# Recognizing a helix and a loop on RecR

The site considered here, on the bacterial recombination protein RecR, posed a problem of mixed chemistry. A largely nonpolar helical face lay beside a loop rich in leucine, proline and glycine, with acidic side chains nearby. A binder had to cover the greasy surface while leaving those charges with water or a polar partner.

Target sequence: MDAIDALTRELRKLPGVGTKTALRLAYHLVKGPGEEVRGLAHALEDVAARVRPCPRCGNYCSDRLCRVCLDPSRDRGVICVVEEAYDVGAIERTGSYRGLYHVLGGHLAPLDGVGPDELGIEALLGRVNESEEGPGEVILATNATIEGEATAVYIEGLLSPLGVRVTRLARGIPVGSDLEYLSGTTIAEALDGRREMRAASERPRGVALADRGRDEPLLP

Starting minibinder, 88 residues: GRVERIAEKIDRLYKKGYKLVKKLKAMKVKDITDAEVEELIRLFNEMKAAIKAYKDDPDQDEEDLIMFLVHLTGFFHYITKLLKARNQ

Computed backbone of the complex, before any changes:
Amino acid sequence: MDAIDALTRELRKLPGVGTKTALRLAYHLVKGPGEEVRGLAHALEDVAARVRPCPRCGNYCSDRLCRVCLDPSRDRGVICVVEEAYDVGAIERTGSYRGLYHVLGGHLAPLDGVGPDELGIEALLGRVNESEEGPGEVILATNATIEGEATAVYIEGLLSPLGVRVTRLARGIPVGSDLEYLSGTTIAEALDGRREMRAASERPRGVALADRGRDEPLLP
Amino acid sequence: GRVERIAEKIDRLYKKGYKLVKKLKAMKVKDITDAEVEELIRLFNEMKAAIKAYKDDPDQDEEDLIMFLVHLTGFFHYITKLLKARNQ
């Protein structure tokens, strides 16, 4: 097997990469500078050698624990449960969460053979059951899908007898949606989660509000 | 469509679950009762009925499907643990 064939075969293993795409990527790399190819190879080797699940929370890290678990400024009284390690990044990029994480590694999918033993649920129970060091709140931040909701409900049933406060991410009105076509449950939850609008003086820069002293509420 | 594929998968799991419980009864495995078998079959049948109802009525509540998945998960997990305790 020549080098281009070997590269193409490995690229085809990636999700969303078929034979045609793999060939196009392989020939792009062949035509480009050798330094770009070696840079990609080094990045792949570094990931394989250094990146592993955090033994405490399952988030990907290169040290003995992930950056969040090592951060002494974190609120250790709150654990946010997510399906996948990359969900941690999504929440961290908001800058609005200061607690710890727990990564399940997926969601319950009994029709596909994924039960509780295939997920980080037992480890989560162990973290919550730590003597005086357990969290006061667990946020269930699994996806708003049937499987994510089932996972949240299942975990809540296991955590509730332990006396920890269990919360679920609120569902909001999706961007681009019309209220008329949303479920009543979605609208009711959005109303229950309504928030006071900020004063206009706190609006993002770039809005000209010159007329009539109006400082309009900024709900998008 | 998607609902019909889910229903086919549930039907296959129902048949597997039924055969598994029948095997356990033949082996006289302790801690698995006829009531537990009937509950598994009831949950499978309720899920199958809910999927059919959802397909036939677009106003159907997704929460019923969520709760059936939760119950199905718990019951299969319990049976699997019993089998592992018996090395089967």
């Amino acid at each position: 097997m020549d080098a281009i064939d070997a590269l193409t075969r490995e690229l085809r293993k990636l999700p969303g990469v078929g034979t045609k795409t793999a060939l196009r990527l392989a020939y792009h790399l062949v035509k480009g500078p050798g330094e770009e190819v070696r840079g990609l190879a080094h990045a792949l080797e570094d990931v394989a050698a250094r990146v592993r699940p955090c033994p405490r929370c399952g988030n990907y890290c290169s040290d003995r624990l992930c950056r969040v678990c090592l951060d002494p400024s974190r609120d250790r009284g709150v654990i946010c449960v997510v399906e996948e390690a990359y969900d941690v990044g999504a929440i961290e990029r908001t800058g609005s969460y200061r607690g710890l994480y727990h990564v399940l590694g997926g969601h319950l999918a009994p029709l596909d053979g994924v039960g509780p033993d295939e997920l980080g649920i037992e480890a989560l129970l162990g973290r919550v059951n730590e003597s005086e060091e357990g969290p006061g709140e667990v946020i269930l931040a699994t996806n708003a899908t049937i499987e994510g909701e089932a996972t949240a409900v299942y975990i809540e049933g296991l955590l509730s007898p332990l006396g920890v406060r269990v919360t679920r991410l609120a569902r909001g009105i999706p961007v681009g949606s019309d209220l008329e076509y949303l479920s009543g449950t979605t609208i009711a939850e959005a109303l229950d989660g309504r928030r006071e609008m900020r004063a206009a003086s706190e609006r993002p820069r770039g809005v000209a509000l010159a007329d009539r002293g109006r400082d309009e509420p900024l709900l998008p | 469509g998607r609902v019909e594929r889910i229903a086919e998968k549930i039907d296959r799991l129902y048949k597997k679950g039924y055969k598994l419980v029948k095997k356990l009864k033949a082996m006289k495995v302790k801690d698995i009762t006829d009531a537990e078998v009937e509950e598994l079959i009831r949950l499978f049948n309720e899920m199958k009925a809910a999927i059919k109802a959802y397909k036939d009525d677009p106003d159907q509540d997704e929460e019923d499907l969520i709760m059936f998945l939760v119950h199905l998960t718990g019951f299969f997990h319990y049976i699997t643990k019993l089998l592992k305790a018996r090395n089967q």

All structures and binding outcomes described here were computed, not measured.

In the starting model, binder helix 3 supplied most of the interface. Its L65, I66, M67, L69 and V70 covered the target helix bearing I146, E149, A150, V153 and Y154, while its L72, T73, H77 and K84 met the target stretch from L108 to D117. From binder helix 1, K9 and L13 reached target L111. In each round, a script made swaps in the parent sequence, the best binder up to that point.

## Round 1: K9Y

K9Y ranked about level with the parent sequence and was not kept. Both lysine and tyrosine rested against target L111, so the ring apparently offered no more than lysine's hydrocarbon stem.

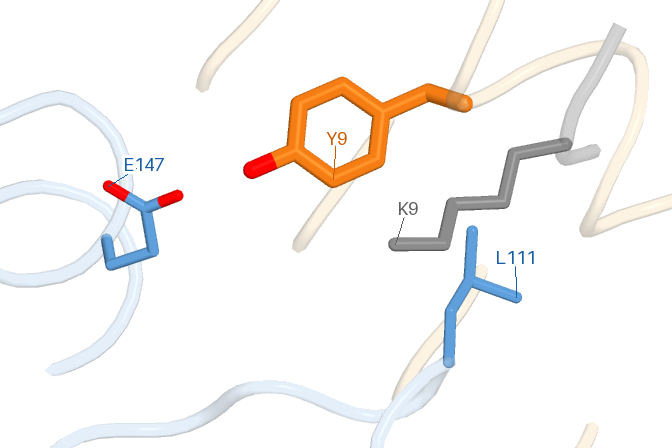
K9Y near target L111 and E147, with the old side chain in gray, the new one in orange and target residues in blue. In every panel, a dashed line is a polar contact in that particular model; the text follows the consensus of the predictions, so the two can differ.

## Round 2: L13Y + I66N

L13Y + I66N came out far behind in the prediction. Binder L13 had touched target L111, and I66 had fitted against target I146, E149 and A150, but the variant could not be placed reliably. A polar amide on that mostly nonpolar patch was a plausible cost, although the tyrosine may have contributed.

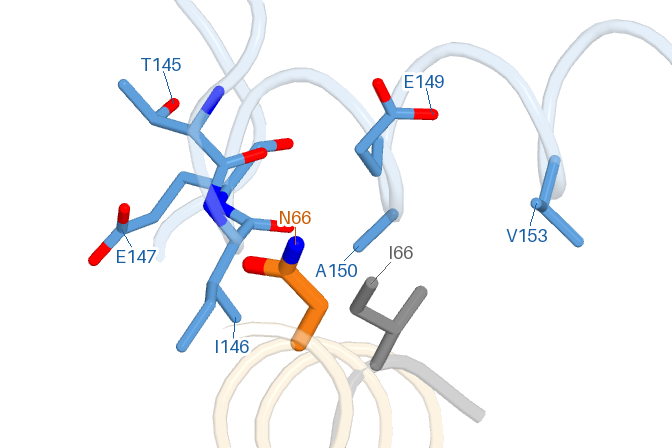
I66N laid onto the parent's pose, near target I146, E149 and A150.

## Round 3: K9L

K9L left the ranking essentially unchanged, and the parent sequence stood. Leucine only grazed target L111, where lysine had packed, suggesting that little depended on this contact.

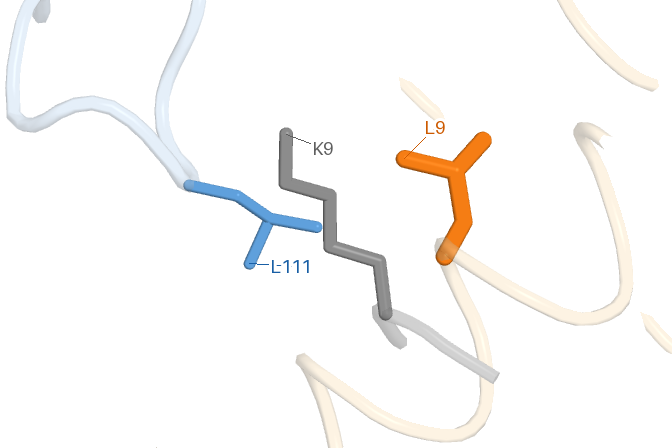
K9L beside target L111.

## Round 4: I66F + L69V

I66F + L69V underperformed in silico. Both original residues had contacted target I146 and A150, and no dependable pose emerged for their replacements. Enlarging one side chain while shortening its neighbor may have spoiled the fit, even though both stayed nonpolar.

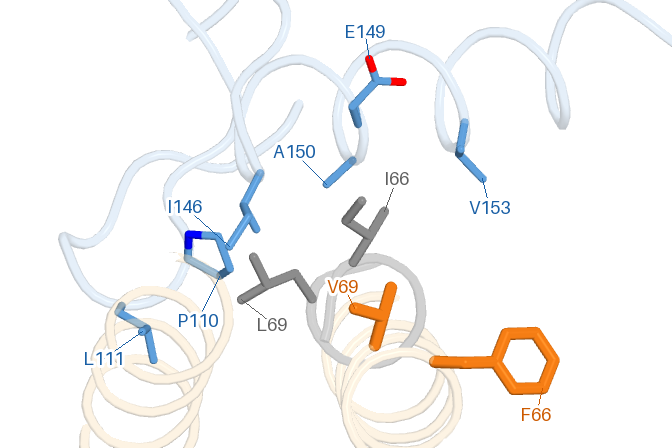
I66F + L69V laid onto the parent's pose, near target P110, I146 and A150.

## Round 5: I66S + L69K

I66S + L69K was expected to reduce affinity sharply. A small hydroxyl and a charged chain replaced the hydrocarbon over target I146 and A150, and the binding mode became uncertain. The likely penalty was lost nonpolar burial, together with the cost of removing water from polar groups.

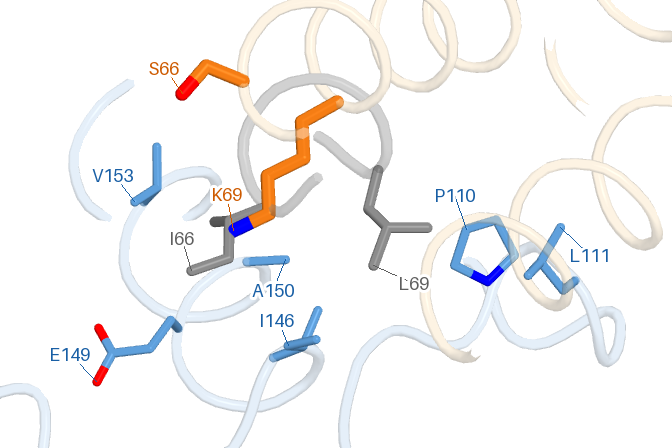
I66S + L69K laid onto the parent's pose, near target I146, E149 and A150.

## Round 6: H77I

H77I ranked lower than the parent sequence. Histidine had lain against target P116 and hydrogen-bonded to target D117. The variant gave no trustworthy pose, but an isoleucine side chain cannot form that bond, which may explain the decline.

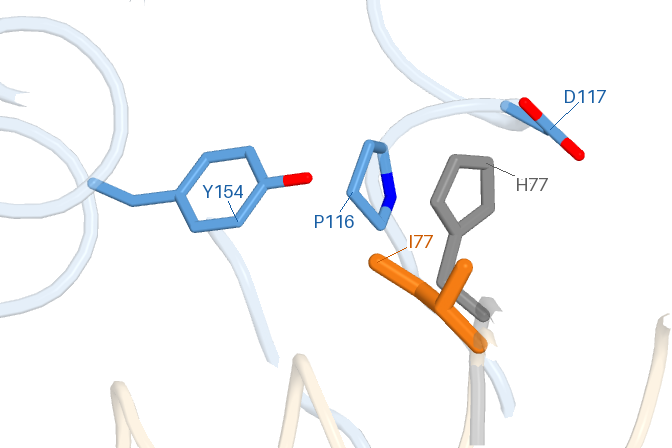
H77I with target P116, D117 and Y154.

## Round 7: I66M

I66M came out behind in the prediction. Isoleucine's contacts with target I146, E149 and A150 gave way to an unresolved arrangement. Since methionine is also nonpolar, the patch seemed to prefer a compact, branched side chain to a long, flexible one.

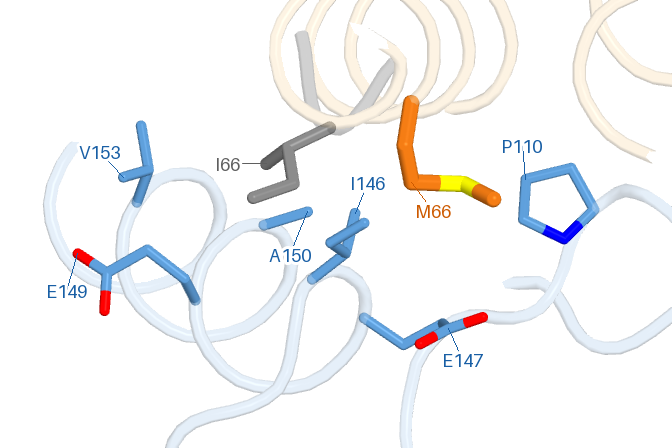
I66M with target I146, E149, A150 and V153.

## Round 8: I66F

I66F, this time alone, underperformed in silico. The model could not settle on a placement, and the ring may have been too bulky for isoleucine's seat at target I146, E149 and A150. This swap could thus have sufficed for the decline in round 4, though the effect of L69V remained unknown.

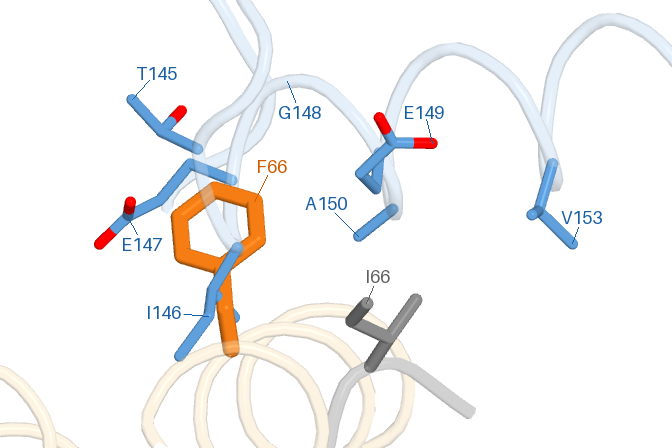
I66F laid onto the parent's pose, near target I146, E149 and A150.

## Round 9: L69F + T73M

L69F + T73M was expected to reduce affinity. Binder L69 had covered target I146 and A150, while T73 had sat among target L108, P116 and Y154. The new contacts could not be assigned. Both swaps added bulk, so crowding at either position was possible.

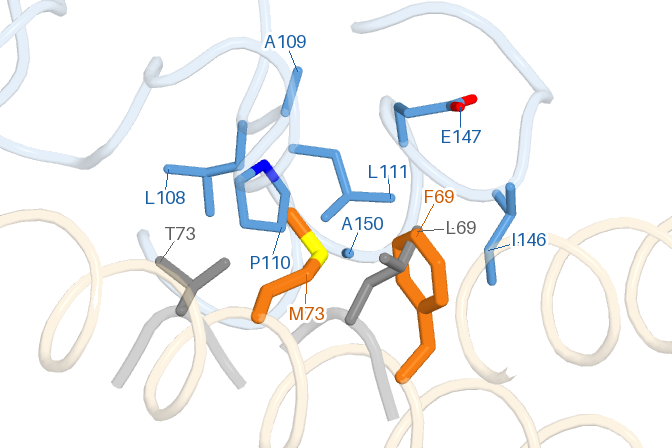
L69F + T73M with target L108, P110, I146 and A150.

## Round 10: T73I

With T73I, the design ranked lower. Isoleucine kept threonine's branching but replaced its hydroxyl with a larger, nonpolar group, and no reliable pose resulted. The space between target L108, P116 and Y154 perhaps called for a small or polar residue.

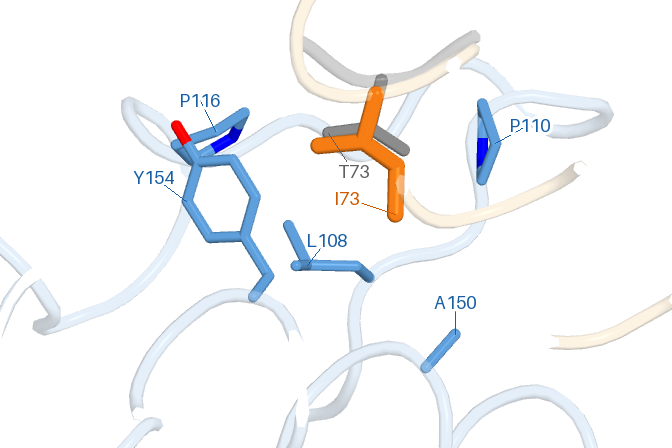
T73I with target L108, P116 and Y154.

## Round 11: I66L + L72I

I66L + L72I came out behind in the prediction, leaving the starting design as the parent sequence. Binder I66 had met the target helix and L72 had leaned on target P110, whereas the variant's placement was doubtful. Leucine and isoleucine are isomers, so the result pointed to branching geometry at one or both positions.

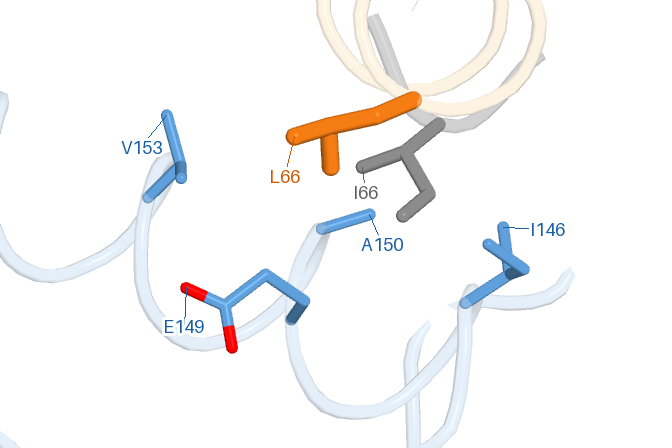
I66L with target I146, E149, A150 and V153.

## Round 12: G74A + K81Q

G74A + K81Q outperformed the parent sequence in silico by a wide margin, and both swaps were carried forward. Alanine, like glycine before it, only brushed target Y154. Glutamine lightly touched target D117, where lysine had made no lasting contact. Elsewhere, binder L69 gained packing against target P110 and E147.

The slight contacts of the swapped residues did not explain so large a gain. Alanine favors helices more than glycine does and may have steadied helix 3, but neither swap was tested alone.

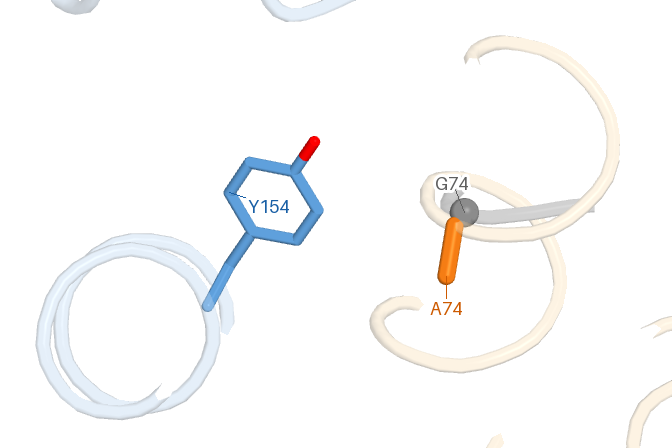
G74A beside target Y154.

## Round 13: M27K + T73S

M27K + T73S ranked higher and became the parent sequence. Position 27, in a binder loop, had no persistent target contact before or after. Serine retained threonine's contacts with target L108 and P116 but not with Y154. Binder F68 gained contact with target L111. At target D117, the hydrogen bond from binder H77, seen in the starting model, returned, while the salt bridge from binder K84 was lost.

A smaller residue at 73 may have let the helix seat more comfortably, consistent with the setbacks involving isoleucine and methionine there. A contribution from M27K could not be excluded.

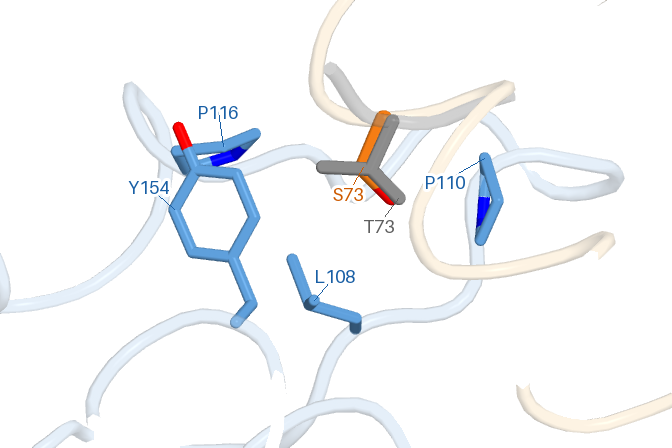
T73S with target L108, P110, P116 and Y154.

## Round 14: K9L + L69I

K9L + L69I ranked far lower and was discarded. Leucine at 9 still met target L111 but lacked the salt bridge that K9 made to target D112 in this parent. Isoleucine at 69 kept target P110 and A150 but lost E147. New contacts, from binder I6 to target L111 and binder S73 to target Y154, did not compensate.

Because K9L had been neutral earlier, suspicion fell on L69I, which moved a branch closer to the helix backbone. That earlier test used a different parent, however, so the lost salt bridge may also have mattered.

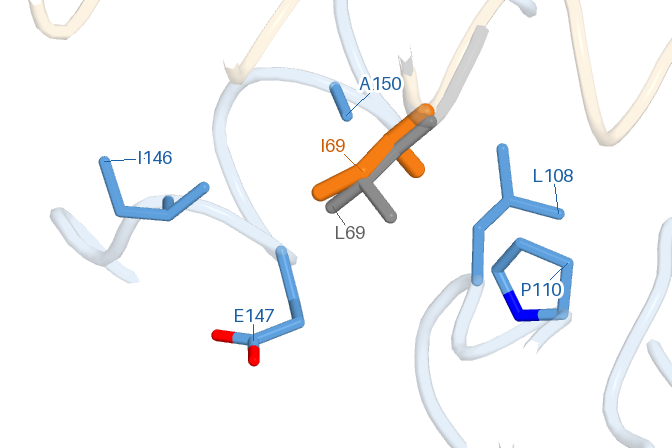
L69I with target P110, I146, E147 and A150.

## Round 15: A74P

A74P was expected to enhance affinity and was retained. Proline packed against target Y154, which alanine had only skimmed, and the binder shifted its pose. Target L111 exchanged binder K9 and L13 for K48 and I51 of helix 2, along with L69, and the bridge from K9 to target D112 disappeared.

Proline usually disrupts a helix, but its ring also packs well on aromatic side chains. That contact, or a local bend in helix 3, may have favored the new arrangement. Helix propensity alone therefore could not account for the preferences at 74.

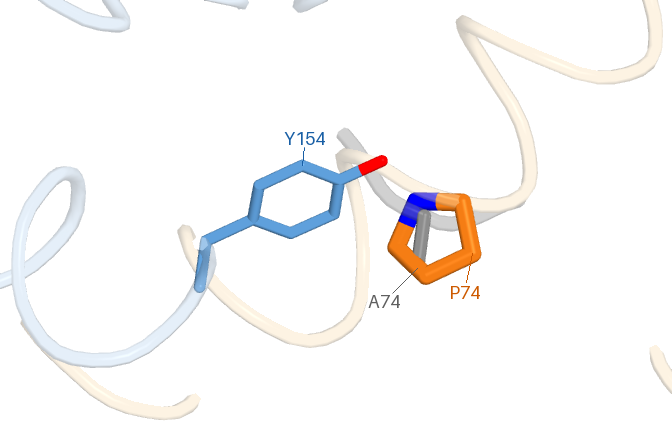
A74P beside target Y154.

## M27K + T73S + G74P + K81Q together

The best design carried these four changes from the start and ranked far higher than the starting binder, with a confidently predicted interface.

Final sequence: GRVERIAEKIDRLYKKGYKLVKKLKAKKVKDITDAEVEELIRLFNEMKAAIKAYKDDPDQDEEDLIMFLVHLSPFFHYITQLLKARNQ

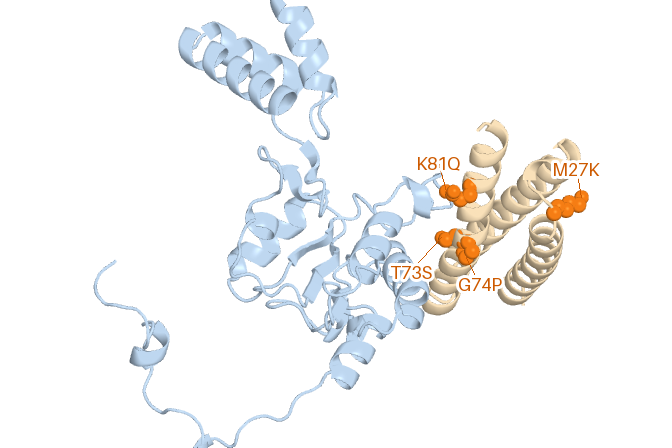
The final complex, with the target in pale blue, the binder in pale orange and the side chains changed by M27K + T73S + G74P + K81Q as orange spheres.

The predictions favored a binder whose helix 3 presented a closely fitted nonpolar face. Binder L65, I66, M67 and V70 covered the target helix from I146 to V153. Binder L69, L72 and F76 gathered around target P110, with F76 extending along target G113 to P116, and binder K48 and I51 flanked target L111. At the acidic edge, polar partners were favored: binder H77 and Q81 hydrogen-bonded to target D117, with T80 packed alongside. Between these regions, the best model used compact residues, serine at 73 and proline at 74, against target Y154.

The clearest changes to avoid, each tested alone, were methionine or phenylalanine in place of I66, and isoleucine at 73 or 77. Paired swaps also cautioned against polar residues at 66 and 69, and against altering the size or branching of L69 or the branching of L72. On this surface, the predictions appeared to reward side-chain shape as well as hydrophobicity.